Client: The target is a putative N-acetyltransferase from Rubrivivax: MTQHTPPALEVRPARPEDRALVEAMMVPYLRGFGAEAPYPGLERYGSDARCTALLLWLDGAAGGFALLEQVDAGTTELVEFYVAAQHRHQGCGRRAAEAVFALRPGRWRVGVRQDNGPALVFWRAVLAGKPGLTVREHARPPAWIYEFDASF

The starting nanobody, numbered sequentially, is: QVQLVESGGGLVQAGGSLRLSCTASGYTLKYLTVAWYRQAPGKERELVAAITSGGSTNYADSVKGRFTISRDNTKNTVSLQMDSLKPEDTAVYYCNAEFVARQSGNIQDFWGQGTQVTVSS

Co-folded model of the target and the binder:
Amino acid sequence: MTQHTPPALEVRPARPEDRALVEAMMVPYLRGFGAEAPYPGLERYGSDARCTALLLWLDGAAGGFALLEQVDAGTTELVEFYVAAQHRHQGCGRRAAEAVFALRPGRWRVGVRQDNGPALVFWRAVLAGKPGLTVREHARPPAWIYEFDASF
Amino acid sequence: QVQLVESGGGLVQAGGSLRLSCTASGYTLKYLTVAWYRQAPGKERELVAAITSGGSTNYADSVKGRFTISRDNTKNTVSLQMDSLKPEDTAVYYCNAEFVARQSGNIQDFWGQGTQVTVSS
């Protein structure tokens, strides 16, 4: 049995027909933070050229999403990042994060809420695990801000 | 899309009371920090009162003891009760709702169109 084989991963922009998939995955994502309402302003991630939704496909099925915003001509910000619970083992989250960064070479900003201990552990591990990556960290409450140039 | 509509403004004599309401469509205010701001002619917009999703309140010193902010999640409404009104309270009052992104902590602000409050002497 090859039960330890990592799932196939594809990251691509969400199309208009993918909106329902993103909305469906938003439900468990937001519930993890105690919220039971749709994501406000999600429509921008299909109508505003500076706002991009990405789908994360794992073994041929939608397994997560990312919301990106263009801060300036050379800097992308990761606003939201979700990997479904059944995929959070065996390095899928890190692989997904790296694939997202690879789609937009250049400067990145990743904010992580200070009250989210598991996310802080995850992002610090992802960024520390890349040889040669210089990461600047500073506090801007309610978040820690990580800035780097992606060369994934 | 989150849309905020203010109501309850008008003309009132000094010492009187008004109750402003901010009603949202497109999202529940339950999960948002909601605030009232005001702007008098020739002045900068200033915070009047805020209420967090957890119910904690904050007031500008100039309105403490006279104004009360409250939320009614069943009506998707946040209200500002304004008692003992003074001519200095004359302004356009704006409802603001603030969503904090779950991963990044980025703040997304939503604003109403404002409602005029005029307090005559």

Consultant: Every structure and binding change here is a computer prediction, not an observation.

Client: The first step is N106R in the binder's CDR3, where N106 hydrogen-bonds to the target's E77. Is that a gain or a loss for binding?

Consultant: A predicted gain, so it is carried forward. R106 forms salt bridges with the target's E69 and E77. A long, positive side chain probably suits this acidic patch better than a short, neutral one.

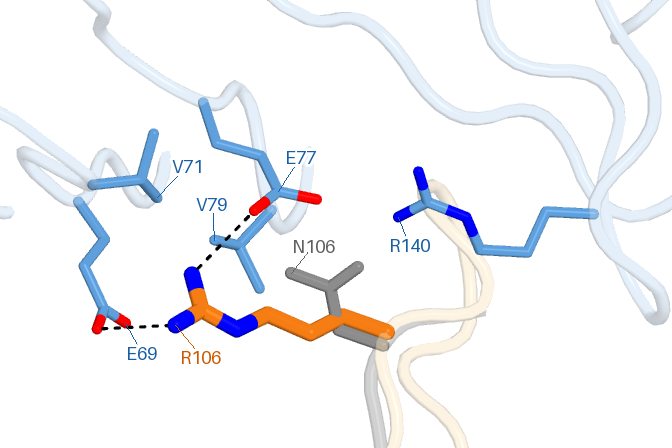
N106R beside the target's E69 and E77, with the old side chain gray, the new one orange and target residues blue. Throughout, dashed lines are the polar contacts of just the one model drawn; the discussion ignores those that don't recur across predictions.

Client: Next is Y31F/G105D/I107Y. In CDR1, Y31 touches the target's A35 and A37 and hydrogen-bonds to E36's backbone. In CDR3, G105 grazes the target's R113, P142 and A143, while I107 has no stable contact. Is this worth pursuing?

Consultant: No, it is predicted to bind far worse, with no reliable placement on the target. Aspartate may crowd the space glycine leaves open, but no mutation can be singled out.

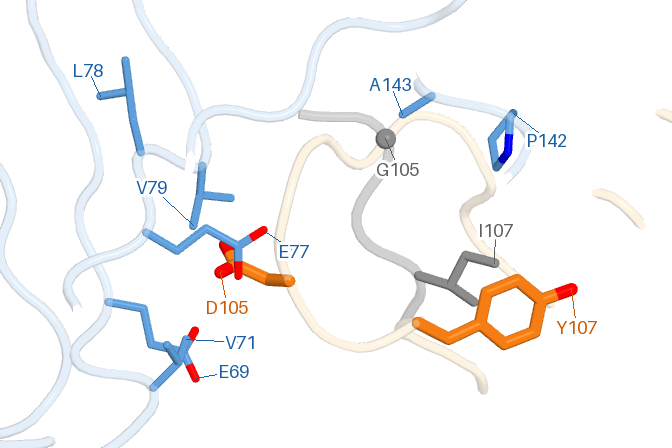
G105D/I107Y laid onto the earlier design's pose, near the target's E77, V79 and P142.

Client: The binder's S104, in CDR3, hydrogen-bonds to the target's V79 backbone and sits against V79 and G111. Does S104H cost us anything?

Consultant: Yes, predicted binding drops, and the model cannot settle on a pose. Histidine plausibly fits poorly where a small serine nestles against the target's strands.

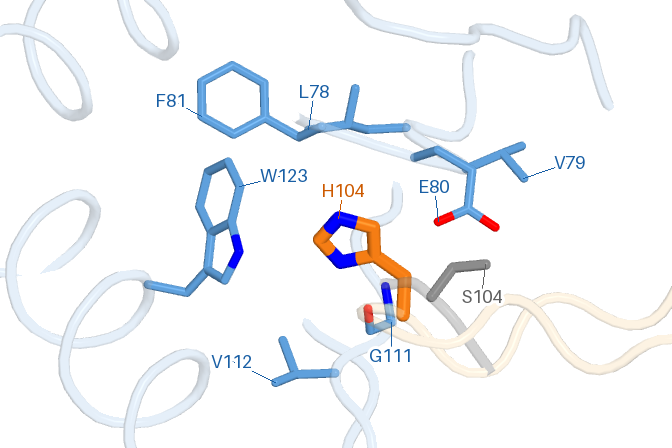
S104H near the target's V79 and G111.

Client: Take Y27R/Y31R/S104V. CDR1's Y27 lies against the target's A37, P38 and P40 and hydrogen-bonds to P38's backbone; Y31 and S104 sit as before. Would it be worth keeping?

Consultant: No, modelled binding declines sharply, without a dependable pose. Losing the aromatic rings along the target's loop could matter, as could losing serine's hydroxyl.

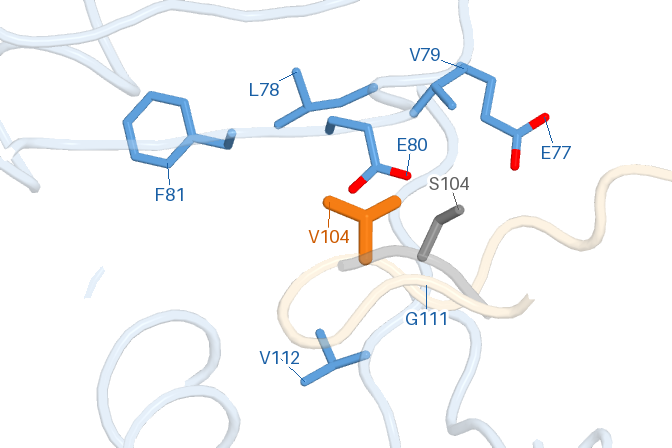
S104V near the target's V79 and G111.

Client: F99, in the binder's CDR3, rests on the target's Y39 and P40. Does F99I retain, exceed or fall short of the binding of the best design so far?

Consultant: It falls far short in the prediction, and no convincing complex emerges. A flat ring probably covers tyrosine and proline in a way that branched isoleucine cannot.

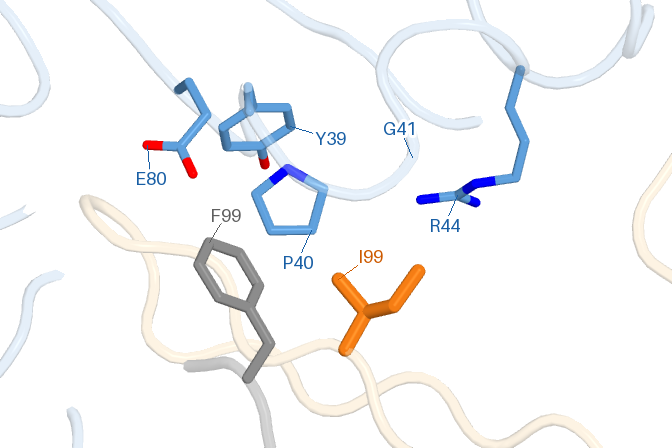
F99I beside the target's Y39 and P40.

Client: CDR3's R102 touches the target's Y29 and F33, makes a backbone hydrogen bond with E80 and lies near R113. After R102L, does the binder attach better?

Consultant: Yes, it is expected to, and the mutation stays. L102 keeps those aromatic contacts and the E80 bond, and adds the target's L30. Leucine likely suits this hydrophobic patch while removing repulsion from the positive R113.

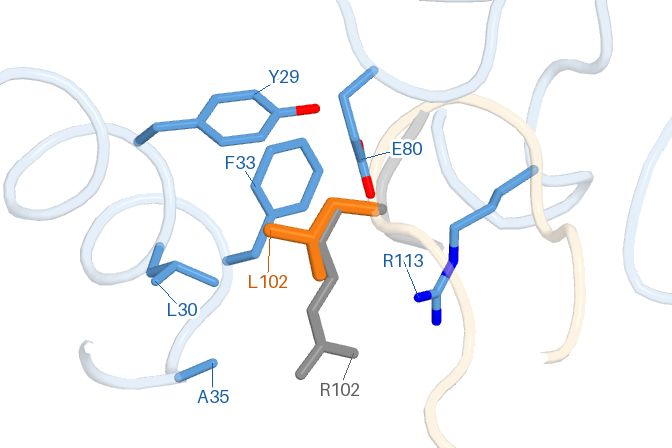
R102L among the target's Y29, L30, F33 and R113.

Client: Now T28K/Y31F/V100L. CDR1's T28 touches the target's E36, and Y31 now contacts G34, A35 and E36, hydrogen-bonding to the last. CDR3's V100 only brushes the target's R113 and P142. Gain or loss?

Consultant: A computed gain, and all three join the best design so far. K28 forms a salt bridge with E36, F31 stays against A35 and E36 without the hydrogen bond, and L100 settles onto P142. Charge pairing and closer packing may both help, though their shares are unknown.

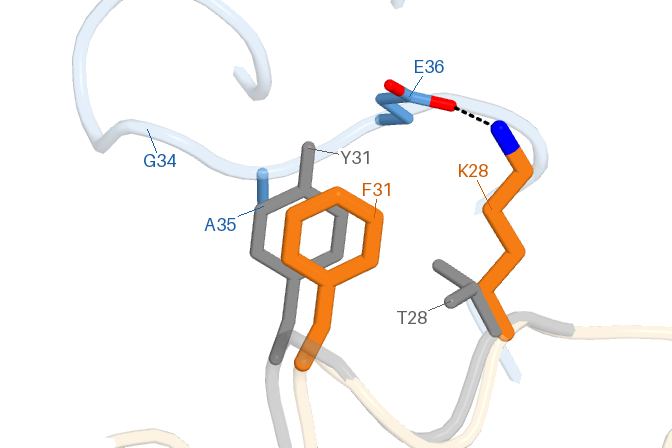
T28K/Y31F beside the target's G34, A35 and E36.

Client: The binder's F99 still rests on the target's Y39 and P40. Is F99Q worth pursuing?

Consultant: No, predicted binding is much weaker. Q99 reaches P40 but loses Y39, and the binder's Q108 loses its hydrogen bond to P40's backbone. A polar amide seems a poor replacement for the ring.

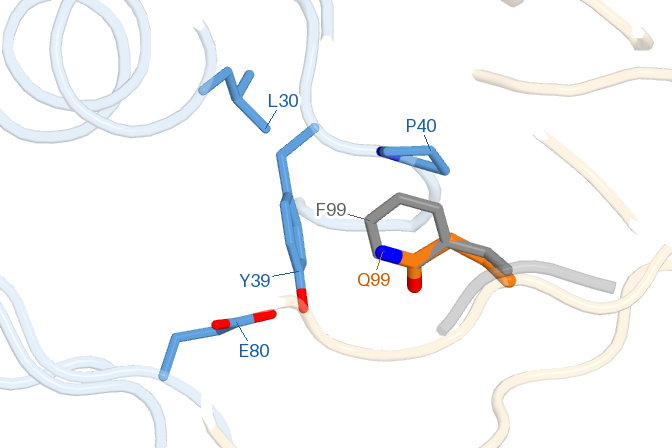
F99Q near the target's Y39 and P40.

Client: Consider F31V/S104G/R106Y. The binder's F31 touches the target's A35 and E36, S104 bonds to V79, and R106 pairs with E69 and E77. Is there a cost?

Consultant: Yes, a large predicted loss, with no trustworthy pose. The ring at 31, the hydroxyl at 104 and the charge at 106 all go together, and any could be responsible.

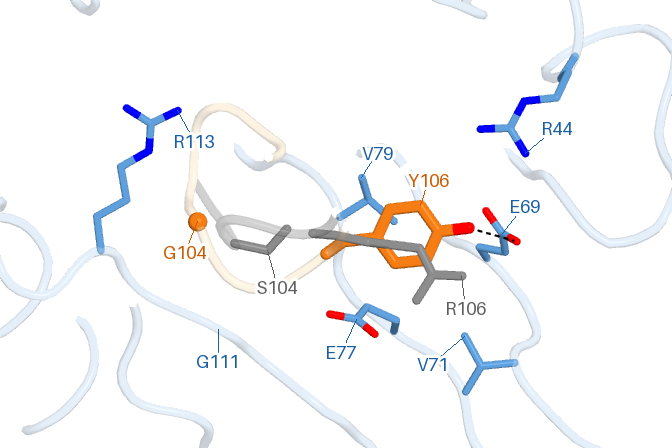
S104G/R106Y near the target's E69, E77, V79 and G111.

Client: In Y27W/S104T/G105E, the binder's Y27 starts on the target's P38 and P40, now bonding to E36's backbone. S104 holds V79, and G105 skims R113 and P142. Would we keep this?

Consultant: No, computed binding falls steeply and the placement is uncertain. Threonine retains a hydroxyl, but every mutation here adds bulk, so crowding is one possible explanation.

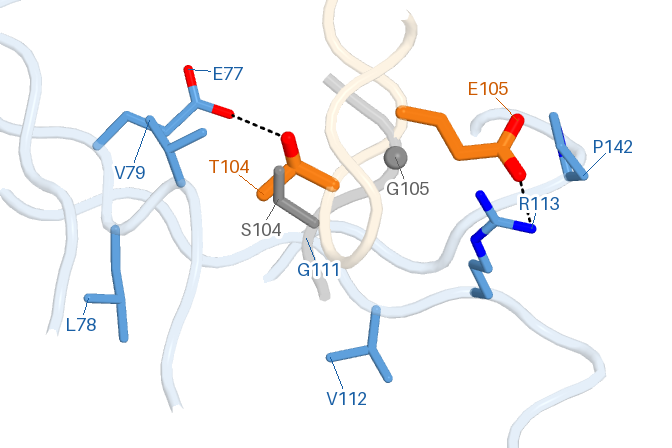
S104T/G105E near the target's V79, G111, R113 and P142.

Client: CDR1's L32 has no lasting contact with the target. Does L32F retain, exceed or fall short of the best design so far?

Consultant: It roughly retains the predicted binding and is not adopted at this step. F32 reaches the target's P40, but hydrogen bonds shift elsewhere, including the loss of the binder's Y27 bond to E36. These changes may cancel out.

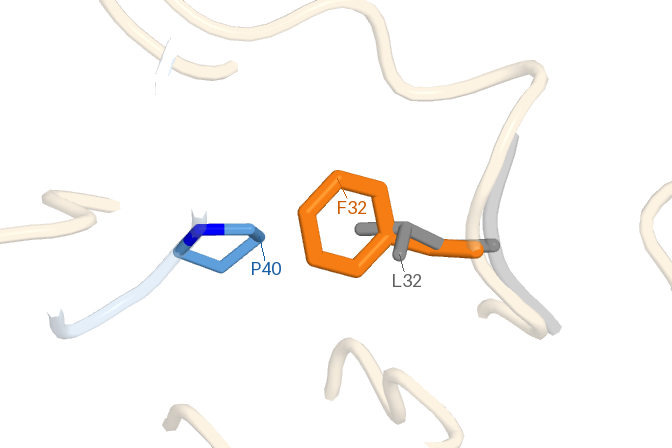
L32F beside the target's P40.

Client: Next is F99Y/L102I/S104Y. The binder's F99 covers the target's Y39 and P40, L102 meets Y29, L30 and F33, and S104 lies against V79 and G111. Does it attach better afterward?

Consultant: No, far less well by prediction, and no credible pose is found. A bulky residue at 104 is a suspect, given the histidine result, but the other mutations may contribute.

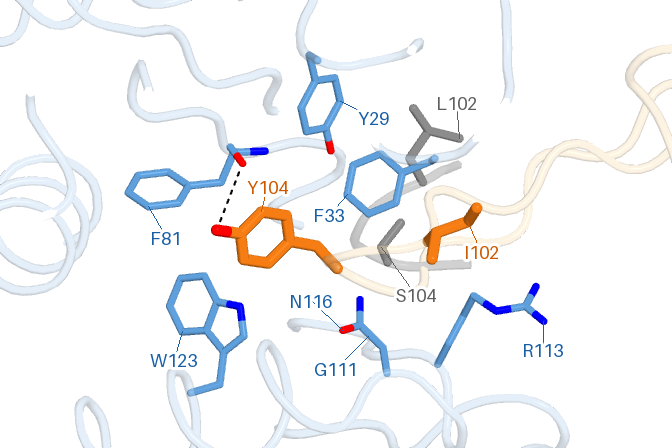
L102I/S104Y near the target's Y29, F33, G111 and W123.

Client: What about F31Y/F99Y/Q103E? The binder's F31 touches the target's A35 and E36, and F99 touches Y39 and P40. CDR3's Q103 fits against the target's V79, E80 and W123, hydrogen-bonding with E80, G111, R113 and W123. Gain or loss?

Consultant: A large modelled loss. Y31 hydrogen-bonds to E36 but leaves A35, and Y99 keeps both partners. E103 loses V79 and the bond to G111's backbone. Glutamate lacks glutamine's side-chain hydrogen donor and brings negative charge near E80, a plausible cause that this step does not isolate.

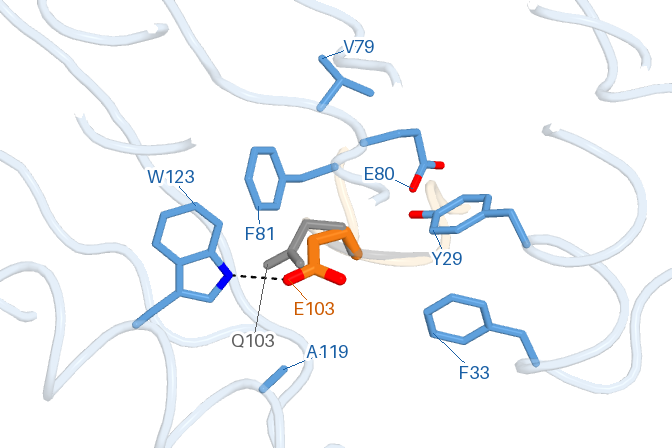
Q103E near the target's V79, E80 and W123.

Client: S53, in CDR2, makes no consistent contact with the target. Is S53R worth pursuing?

Consultant: Not for binding, which is predicted to stay about the same, so it is left out. R53 hydrogen-bonds to the target's G34 backbone, but such a bond from a flexible side chain may add little.

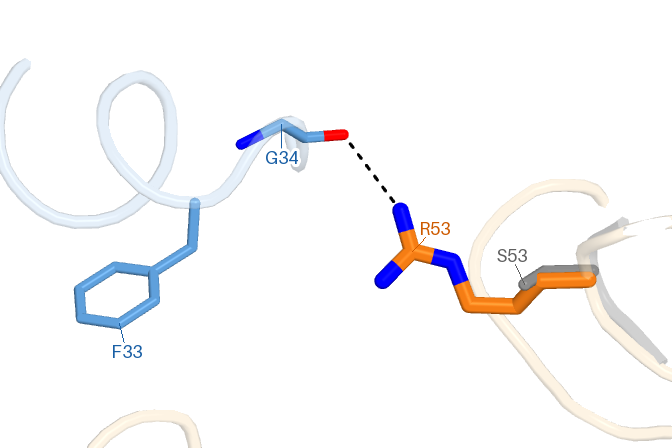
S53R beside the target's F33 and G34.

Client: Take F31I/L102W/R106V. The binder's F31 lies on the target's A35 and E36, L102 on Y29, L30 and F33, and R106 pairs with E69 and E77. Does this cost anything?

Consultant: Yes, much of the expected binding is lost. I31 loses steady contact, and W102 spreads to the target's A35, Y39 and P40 but leaves Y29. V106 touches E77 without salt bridges, and the binder's K28 loses its bridge to E36. Tryptophan's wider reach apparently cannot offset these losses, and may itself disturb the fit.

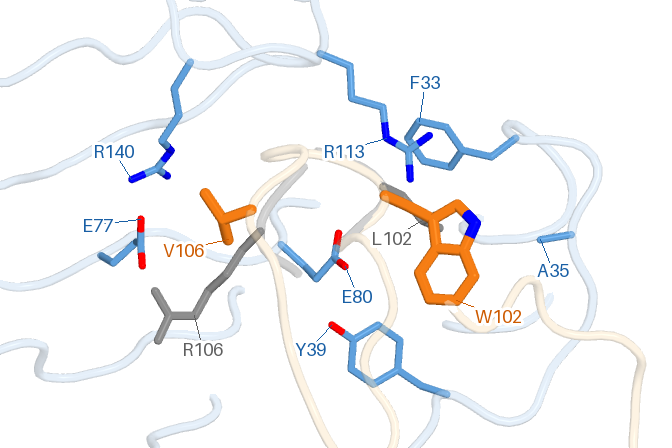
L102W/R106V near the target's F33, Y39, E77 and E80.

Client: Now L32F/E98G/Q108L. The binder's L32 and CDR3's E98 have no stable target contacts, while CDR3's Q108 hydrogen-bonds to the target's R44 and P40's backbone. Would it be worth keeping?

Consultant: Yes, predicted binding improves, and all three are kept. F32 rests on P40, L108 trades the hydrogen bonds for contact with the target's Y39, and G98 still has no steady partner. L32F alone changed little, so the gain probably needs at least one of the others. More hydrophobic cover is plausible; the contacts do not explain any role for E98G.

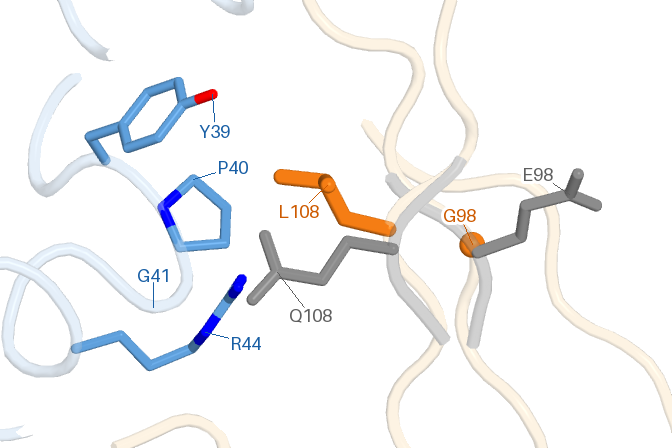
E98G/Q108L near the target's Y39, P40 and R44.

Client: Which design is best overall, and what does this target want?

Consultant: That last design, predicted to bind far better than the start through a confidently modelled interface. It carries T28K/Y31F/L32F/E98G/V100L/R102L/N106R/Q108L: QVQLVESGGGLVQAGGSLRLSCTASGYKLKFFTVAWYRQAPGKERELVAAITSGGSTNYADSVKGRFTISRDNTKNTVSLQMDSLKPEDTAVYYCNAGFLALQSGRILDFWGQGTQVTVSS

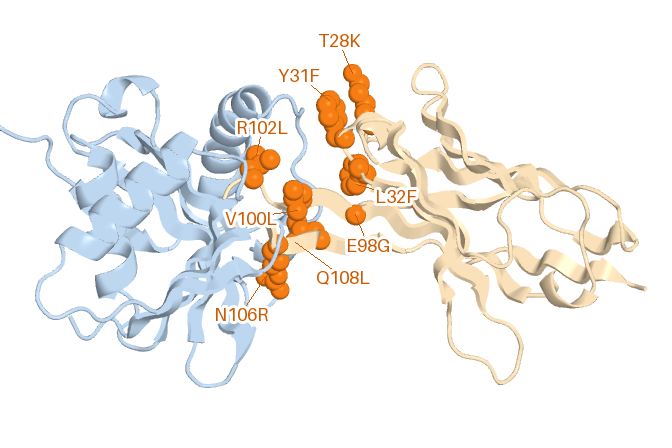
The final complex, with the target pale blue, the binder pale orange and the side chains that differ from the start as orange spheres.

Consultant: The predictions favor a CDR3 that hydrogen-bonds to the target's strands through Q103 and a small, polar S104, flanked by hydrophobic contacts and matched charges. Single mutations support phenylalanine at binder position 99 for the target's Y39 and P40, leucine at 102 for Y29, L30 and F33, and arginine at 106 for E69 and E77.

With less certainty, they favor the binder's K28 opposite the target's E36, aromatic rings at 27 and 31 along that loop, L100 against P142, and F32 and L108 around Y39 and P40.

They argue against losing the ring at binder position 99 or replacing S104. Acidic residues at 103 or 105 and uncharged ones at 106 also look risky, though they appear only in combinations. An added contact alone, as at 32 or 53, need not improve predicted binding.